# Side-chain edits at the interface of a minibinder and Pseudomonas hemolysin

The target is hemolysin from Pseudomonas, possibly a single domain of it, and the binder is a 66-residue helical minibinder. None of these designs has been made or assayed, so all structures and outcomes are computed predictions.

Target sequence: MVFIKMSGMRFKYSESDGLSVFKNARFRNAIRKKLGGDYKAFPKTRFSENSTDVFGGAVVKVCYDANDEVKGVQLYHPEAEFYYFGKQLLGSNVEELELFFSSIGQSLIFDDDGTGFNAENNAIRFYVPDFDEFQKKARVECVYIDIAKA

Starting design: MTPEELARALIGADRKTSLLYLKKAVQEAKDNGESFDYYNEVAEKMAAHGDAHLYRFLMKLIRQAQ

This is the structural model for those sequences.
């Protein structure tokens, strides 16, 4: 059966490159060029250091630091896909994610606020808003990649 | 803040900040016996801006608080 991708974007991550699509693109204008012109800018507020670009209607969110360099990237299931060691992790449940990270010698670090889990390398965070209802069967809705640390 | 201003601020914030803010805000409204009309409008603005994920999360919080 052929997987039909409706409006997805595929992102590949490694420790050496971070998100490969941004390997040589750190500033706002370069990021916008890489991802295309279908974005909305949300201005700086008390919750942010700079404005945030939202691509594809909330498929990809890019936040910037005070120098307009990319600070972090948020990718949302199902429209975005996130690959780490060749495995698509967005849309997995918590149990599947734990097994995957265990298979590469890592564990997930649980946030005590109940919003999600961090990978051991600290640059990758997973958000699981339905954990209160579904526990380990809850789906990973969003991944955050800390570009400033990666 | 107006519902529009809060919706845009949370859409633009990192995910952890937005989730925690909404959990605290809805719980406070429940604890104070306040109407959820303000947060229903915030959710509608989130949907209007295309953020179905925050919309769905906020609507879940409101449903659970009632």
């Amino acid at each position: 059966m052929v997987f039909i991708k409706m409006s997805g974007m595929r992102f590949k991550y490694s420790e050496s490159d971070g998100l490969s699509v941004f390997k040589n693109a750190r500033f706002r204008n370069a990021i916008r060029k890489k991802l295309g012109g279908d974005y909305k800018a949300f201005p700086k507020t008390r919750f942010s250091e700079n404005s945030t670009d939202v691509f594809g209607g909330a498929v990809v969110k890019v936040c910037y630091d005070a120098n307009d360099e990319v600070k972090g990237v948020q990718l949302y299931h199902p429209e975005a896909e996130f690959y780490y060691f060749g495995k698509q992790l967005l849309g997995s449940n918590v149990e599947e994610l734990e097994l995957f990270f265990s298979s590469i010698g890592q564990s997930l670090i649980f946030d005590d606020d109940g919003t999600g889990f961090n990978a051991e390398n600290n640059a990758i965070r997973f958000y699981v808003p339905d954990f209160d209802e579904f526990q380990k069967k809850a789906r990973v809705e969003c991944v955050y990649i800390d570009i400033a640390k990666a | 803040m107006t519902p529009e201003e809060l919706a845009r601020a949370l859409i633009g914030a990192d995910r952890k900040t937005s989730l925690l803010y909404l959990k605290k805000a809805v719980q406070e409204a429940k604890d104070n016996g306040e109407s959820f009309d303000y947060y229903n409008e915030v959710a509608e603005k989130m949907a209007a801006h295309g953020d179905a994920h925050l919309y769905r999360f906020l609507m879940k919080l409101i449903r659970q608080a009632q």

The binder's first helix lies against target Phe42, Thr45 and Phe47, with backbone hydrogen bonds to target Thr52 and Lys61. Its second helix places Arg15 against target Tyr76 and Tyr127, and Lys16 beside target Asp113. In a binder loop, Asp51 pairs with target Lys61, while the fourth helix presents Lys60 to target Asp130 and Asp132. Each mutant is built on the running best and compared with it.

## The first helix and the binder's loops

The mutant combining Leu10Phe, Leu19Tyr and Asp51Met ranks far worse than the starting design. Phe10 still packs on target Phe47, and Tyr19 adds target Pro129 to its contact with Thr115. Met51, however, gives up the salt bridge to target Lys61 and finds no steady partner, while binder Arg8 and His49 leave target Phe42. The lost charge pair may matter, but the edits cannot be separated.

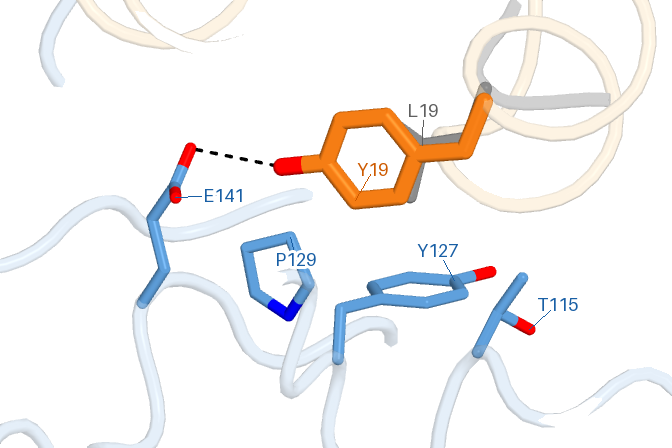
Leu19Tyr near target Thr115, Tyr127, Pro129 and Glu141, with the old side chain in gray, the new one in orange and target residues in blue. Here and below, any dashes link polar atoms that lie close in one sampled model; the text follows the consensus of the predictions, so the two can differ.

Asp14Arg scores about level with the starting design. The aspartate only grazes target Gln74, whereas the arginine packs on target Tyr144. Binder Leu20 meanwhile loses target Thr115, and the edit is not kept.

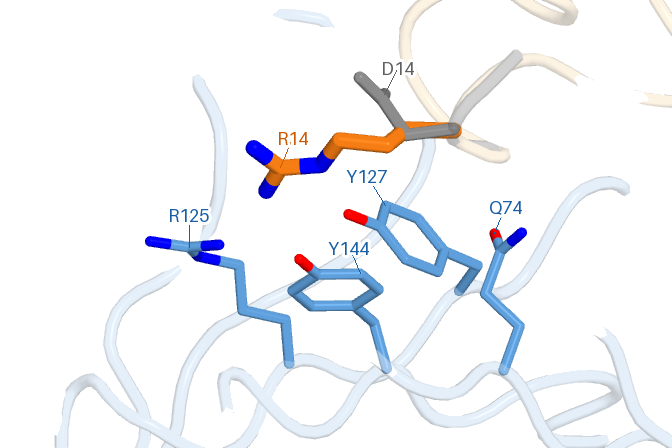
Asp14Arg with target Gln74, Arg125, Tyr127 and Tyr144.

## The target's tyrosine patch

With Ala13Ser, Arg15Trp and Gly50Ile, predicted binding is essentially unchanged. Trp15 gives up the salt bridge to target Glu141 but removes a positive charge near target Lys61, and it extends the packing from Tyr76 and Tyr127 to Pro129 and Cys142. In the binder's loops, Ser13 makes only glancing contact and Ile50 rests on target Gly57. The starting design stays in place.

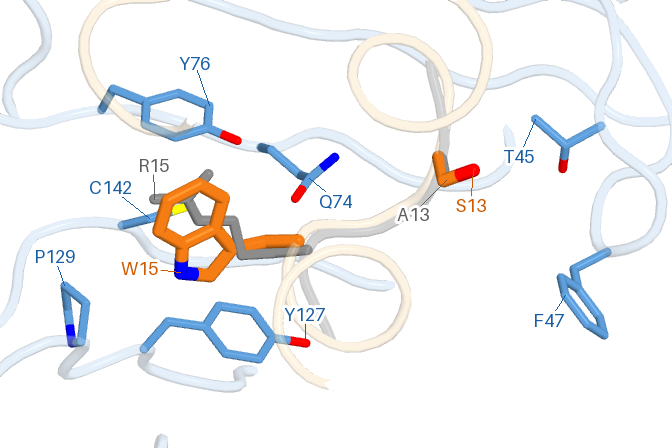
Arg15Trp and Ala13Ser with target Thr45, Phe47, Gln74, Tyr76, Tyr127, Pro129 and Cys142.

Arg15Phe ranks better than the starting design and becomes the running best. Phe15 keeps the backbone hydrogen bond to target Gln74 and packs on Tyr76, Tyr127, Pro129 and Cys142, while binder Leu19 now reaches Pro129 too. Covering this largely nonpolar patch and removing the repulsion from target Lys61 probably outweigh the lost Glu141 salt bridge. Tryptophan touches the same residues without a net gain, which could reflect either its bulk or its companion edits.

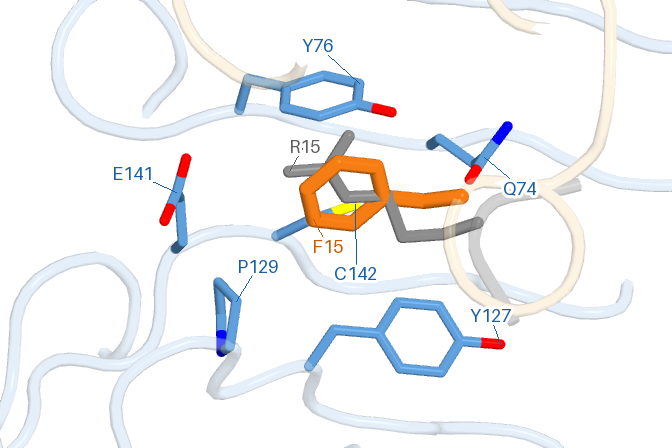
Arg15Phe with target Gln74, Tyr76, Tyr127, Pro129, Glu141 and Cys142.

## The target surface around Asp130

Leu20Phe, Tyr21Phe and Lys60Leu together score below the running best. Phe21 keeps its place on target Phe47, and Phe20 retains target Asp113 but loses Thr115. Leu60 cannot reproduce the lysine's salt bridges to target Asp130 and Asp132 or its hydrogen bond to the Pro129 backbone. That loss is a plausible cause, though it is not isolated here.

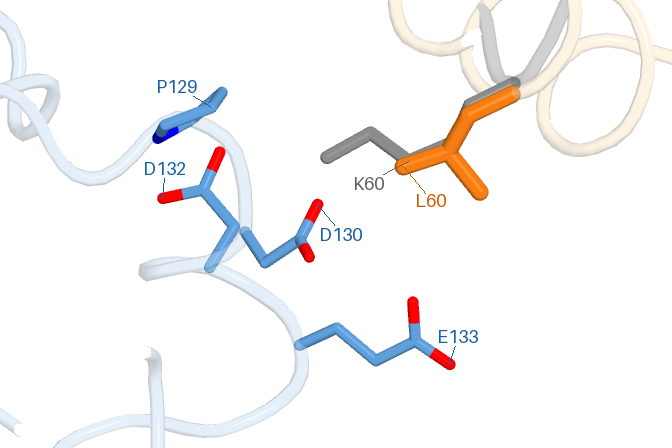
Lys60Leu with target Pro129, Asp130, Asp132 and Glu133.

For Lys60Phe alone, predicted binding is weaker. The ring packs on target Glu133, but the lysine's polar contacts disappear, as does the hydrogen bond from binder Gln64 to Glu133. A new salt bridge from binder Lys23 to target Asp132 does not make up the difference. This acidic surface appears to prefer a positive charge at binder position 60.

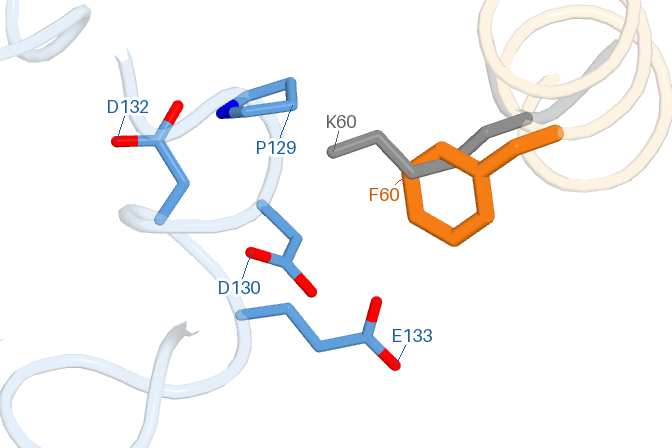
Lys60Phe with target Pro129, Asp130, Asp132 and Glu133.

## The contact with target Phe47

The mutant carrying Leu6Ala, Ala13Gly and Arg56Asn ranks worse than the running best. Ala13 packs on target Phe47 in that design, and glycine, lacking the methyl group, only brushes it. The faint contacts of Leu6 with Phe47 and of Arg56 with target Glu141 also vanish. Thinner packing or a more flexible loop could be responsible, but no single edit can be blamed.

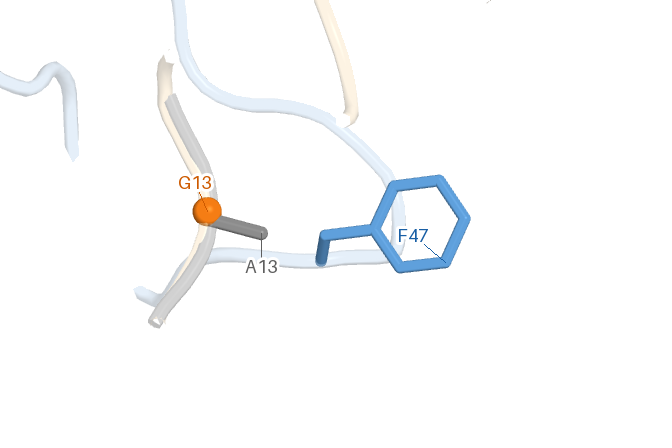
Ala13Gly with target Phe47.

Leu10Pro scores far below the running best. Leucine packs on target Phe47, which proline scarcely reaches. Binder Arg8 and Ala9 lose target Phe42 and Thr45, respectively, and the backbone of binder Ile11 switches its hydrogen bond from target Lys61 to Thr52. Proline has no amide hydrogen to donate within a helix, so it probably distorts this segment as well as removing packing.

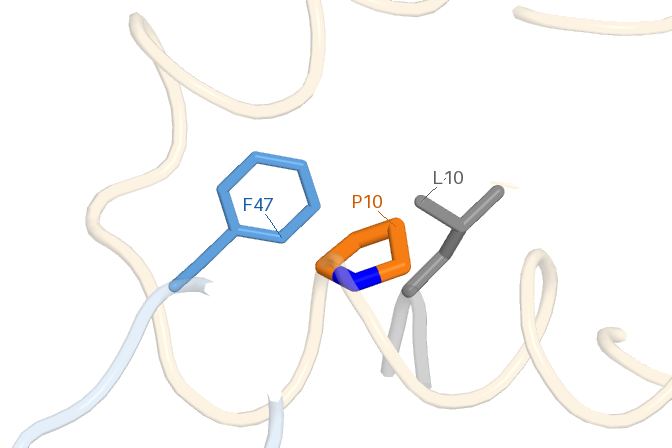
Leu10Pro with target Phe47.

## The target's acidic patches

Lys60Ile ranks worse than the running best. Isoleucine makes only marginal contact with target Asp130, so the salt bridges and the hydrogen bond to the Pro129 backbone are again lost. As with phenylalanine, the missing ammonium group is the likely explanation.

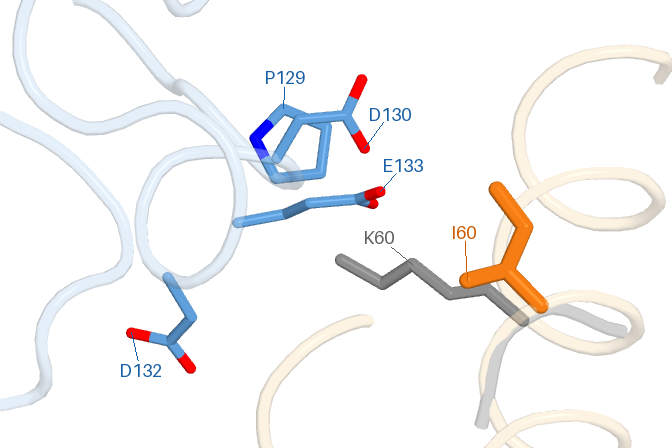
Lys60Ile with target Pro129, Asp130, Asp132 and Glu133.

With Lys16Glu, predicted binding is weaker. In the running best, Lys16 forms salt bridges with target Asp111 and Asp113, and glutamate puts a like charge beside them. It gains a salt bridge to target Arg125 and a hydrogen bond to Tyr127, but binder Leu19 and Leu20 lose packing on target Pro129 and Thr115. The aspartates seem to set the charge preference here, despite the nearby arginine.

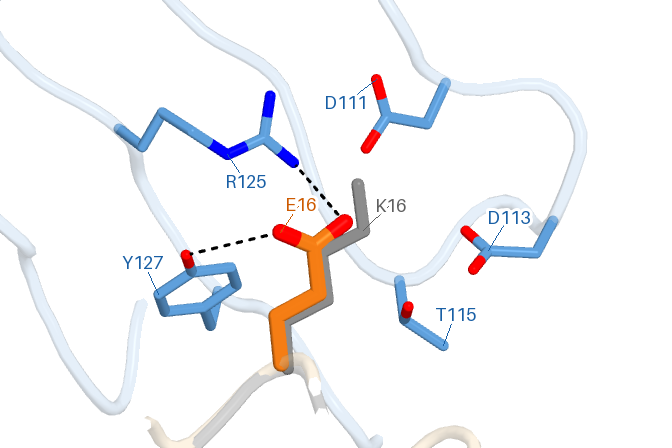
Lys16Glu with target Asp111, Asp113, Thr115, Arg125 and Tyr127.

Leu6Phe, Leu19Arg and Lys60Val together rank far worse than the running best. Phe6 gains packing on target Phe47, while Val60 has no lasting target contact. Arg19 leaves target Pro129 for Thr115 and Tyr127 and forms a salt bridge with Asp113, which binder Lys16 loses. Binder Phe15 also comes off Pro129. The new arginine may therefore displace useful contacts, adding to the cost of removing Lys60.

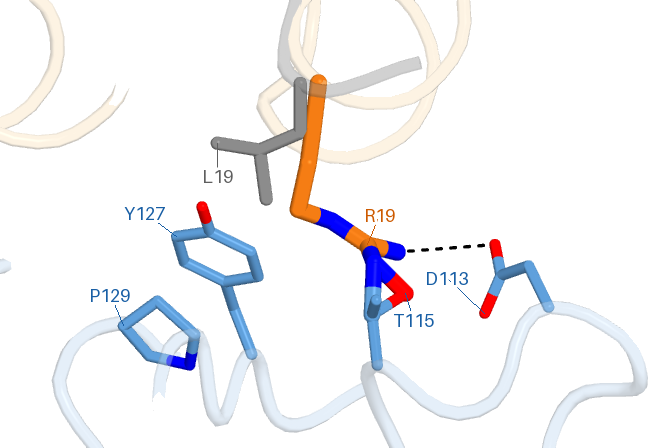
Leu19Arg with target Asp113, Thr115, Tyr127 and Pro129.

The combination of Ala13Ser, Lys60Glu and Arg63His scores below the running best. Ser13 preserves the packing on target Phe47, and His63 drops only a slight contact with target Glu133. Glu60 loses the lysine's salt bridges and brings a negative charge close to Glu133. Given the single edits at position 60, this reversal is the likeliest cause.

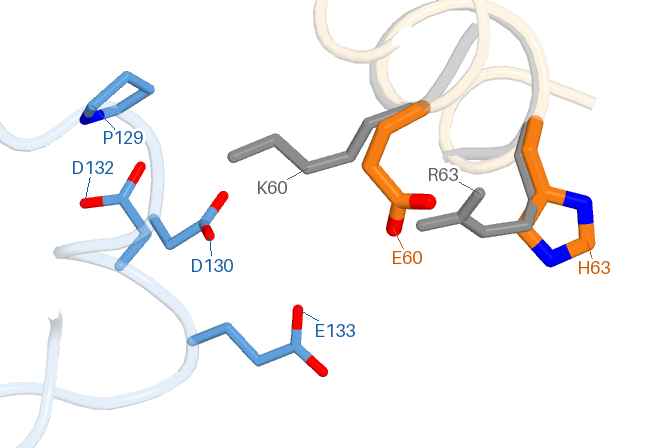
Lys60Glu and Arg63His with target Pro129, Asp130, Asp132 and Glu133.

## The second helix along target Asp113 and Thr115

Lys23Asn ranks about the same as the running best and is not carried forward. The lysine hardly reaches target Asp113 in this design, and asparagine makes no steady contact, so there appears to be little to lose.

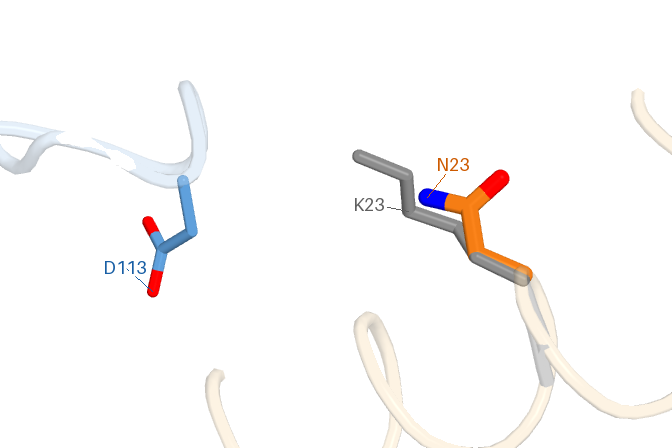
Lys23Asn with target Asp113.

The mutant with Lys16Arg, Leu19Met and His53Ser scores above the running best and replaces it. Arg16 loses the salt bridge to target Asp111, keeps Asp113 and Tyr127, and adds packing on Thr115. Met19 spans target Thr115, Tyr127 and Pro129, where leucine packs only on Pro129. In the fourth helix, Ser53 retains the packing on target Tyr76 and the hydrogen bond to Glu141, but not the bond to the His77 backbone. Binder Asp14 also settles against target Tyr127. Fuller coverage around this tyrosine may explain the gain, which belongs to the edits as a set.

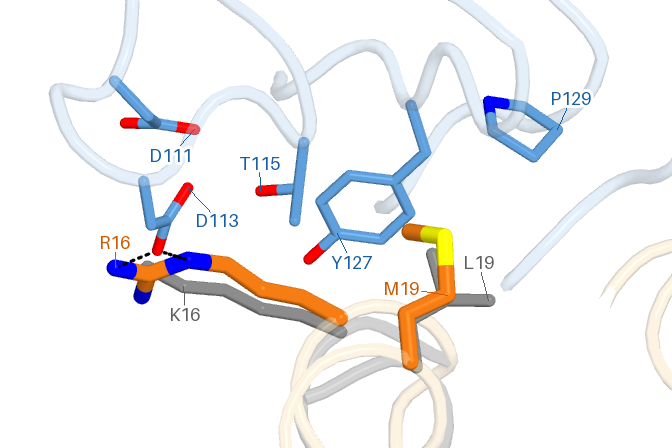
Lys16Arg and Leu19Met with target Asp111, Asp113, Thr115, Tyr127 and Pro129.

## The binder's loops and their flanking helices

For Ile11Thr, Asp51Glu and Lys60Leu together, predicted binding is far weaker than for the new running best. Thr11 keeps the contacts with target Phe42 and Lys61, and Glu51 keeps the Lys61 salt bridge while losing target Ala58. Leu60 gives up the lysine's polar contacts, and binder Asp14 leaves target Tyr127. The drop exceeds those for single edits at position 60, so the other edits may contribute.

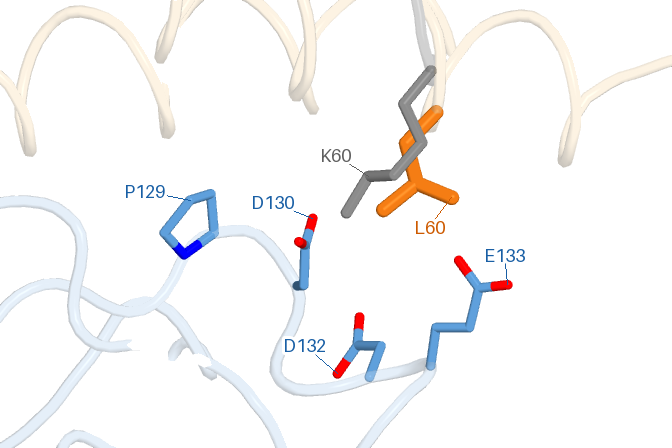
Lys60Leu with target Pro129, Asp130, Asp132 and Glu133.

Leu10Ile, Asp14Val and Leu54Met together score far below the running best. Before the edits, Leu10 packs on target Phe47, Asp14 hydrogen-bonds to target Tyr127 and Leu54 lightly touches target Lys61. The mutant cannot be placed reliably on the target, so its contacts offer no explanation.

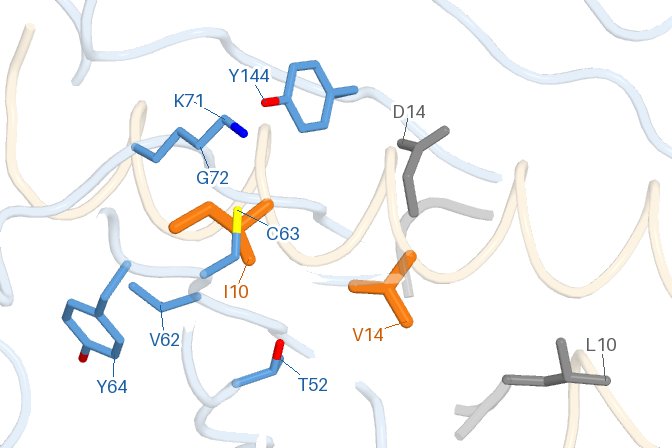
Asp14Val and Leu10Ile, with the mutant overlaid on the earlier design's pose, alongside target Thr52, Val62, Cys63, Tyr64, Lys71, Gly72 and Tyr144.

Gly50Ala leaves predicted binding about where it is. The added methyl group packs on target Gly57, and binder His49 gains a hydrogen bond to target Lys40. These contacts bring no clear benefit, and the edit is not kept.

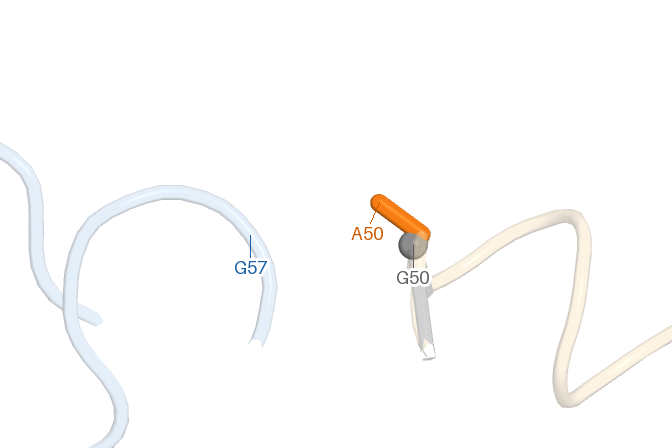
Gly50Ala with target Gly57.

## What the predictions favor

The best design overall carries Arg15Phe, Lys16Arg, Leu19Met and His53Ser. It ranks far better than the starting design, and its interface is predicted with confidence.

Final design: MTPEELARALIGADFRTSMLYLKKAVQEAKDNGESFDYYNEVAEKMAAHGDASLYRFLMKLIRQAQ

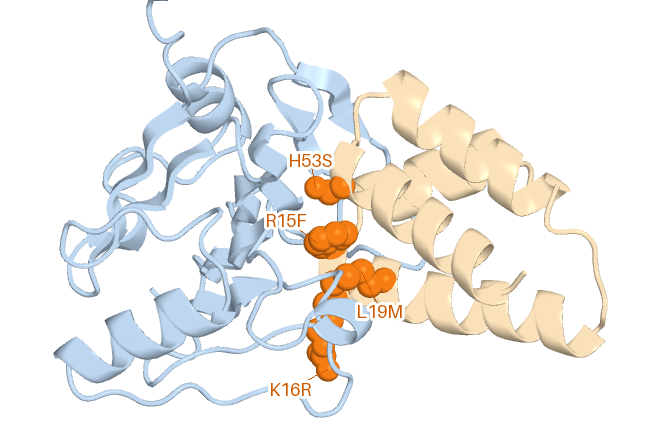
The whole final complex, with the target in pale blue, the binder in pale orange and the side chains that differ from the start as orange spheres.

The predictions favor a nonpolar center flanked by positive charges. Phenylalanine at binder position 15 covers target Tyr76, Tyr127, Pro129 and Cys142. Beside it, methionine at 19 and serine at 53 suit the same region, although they are supported only in combination with Arg16. Position 16 favors lysine or arginine facing target Asp113, and position 60 favors lysine facing target Asp130 and Asp132. Acidic residues are best avoided at both, as are hydrophobic ones at 60.

The predictions also favor an intact first helix, with Leu10 against target Phe47 and no proline in its place. Keeping binder Asp51 paired with target Lys61 is prudent, though that evidence comes only from combined edits. The substitutions tried at binder positions 23 and 50 change little, and an added contact there or elsewhere does not by itself imply stronger predicted binding.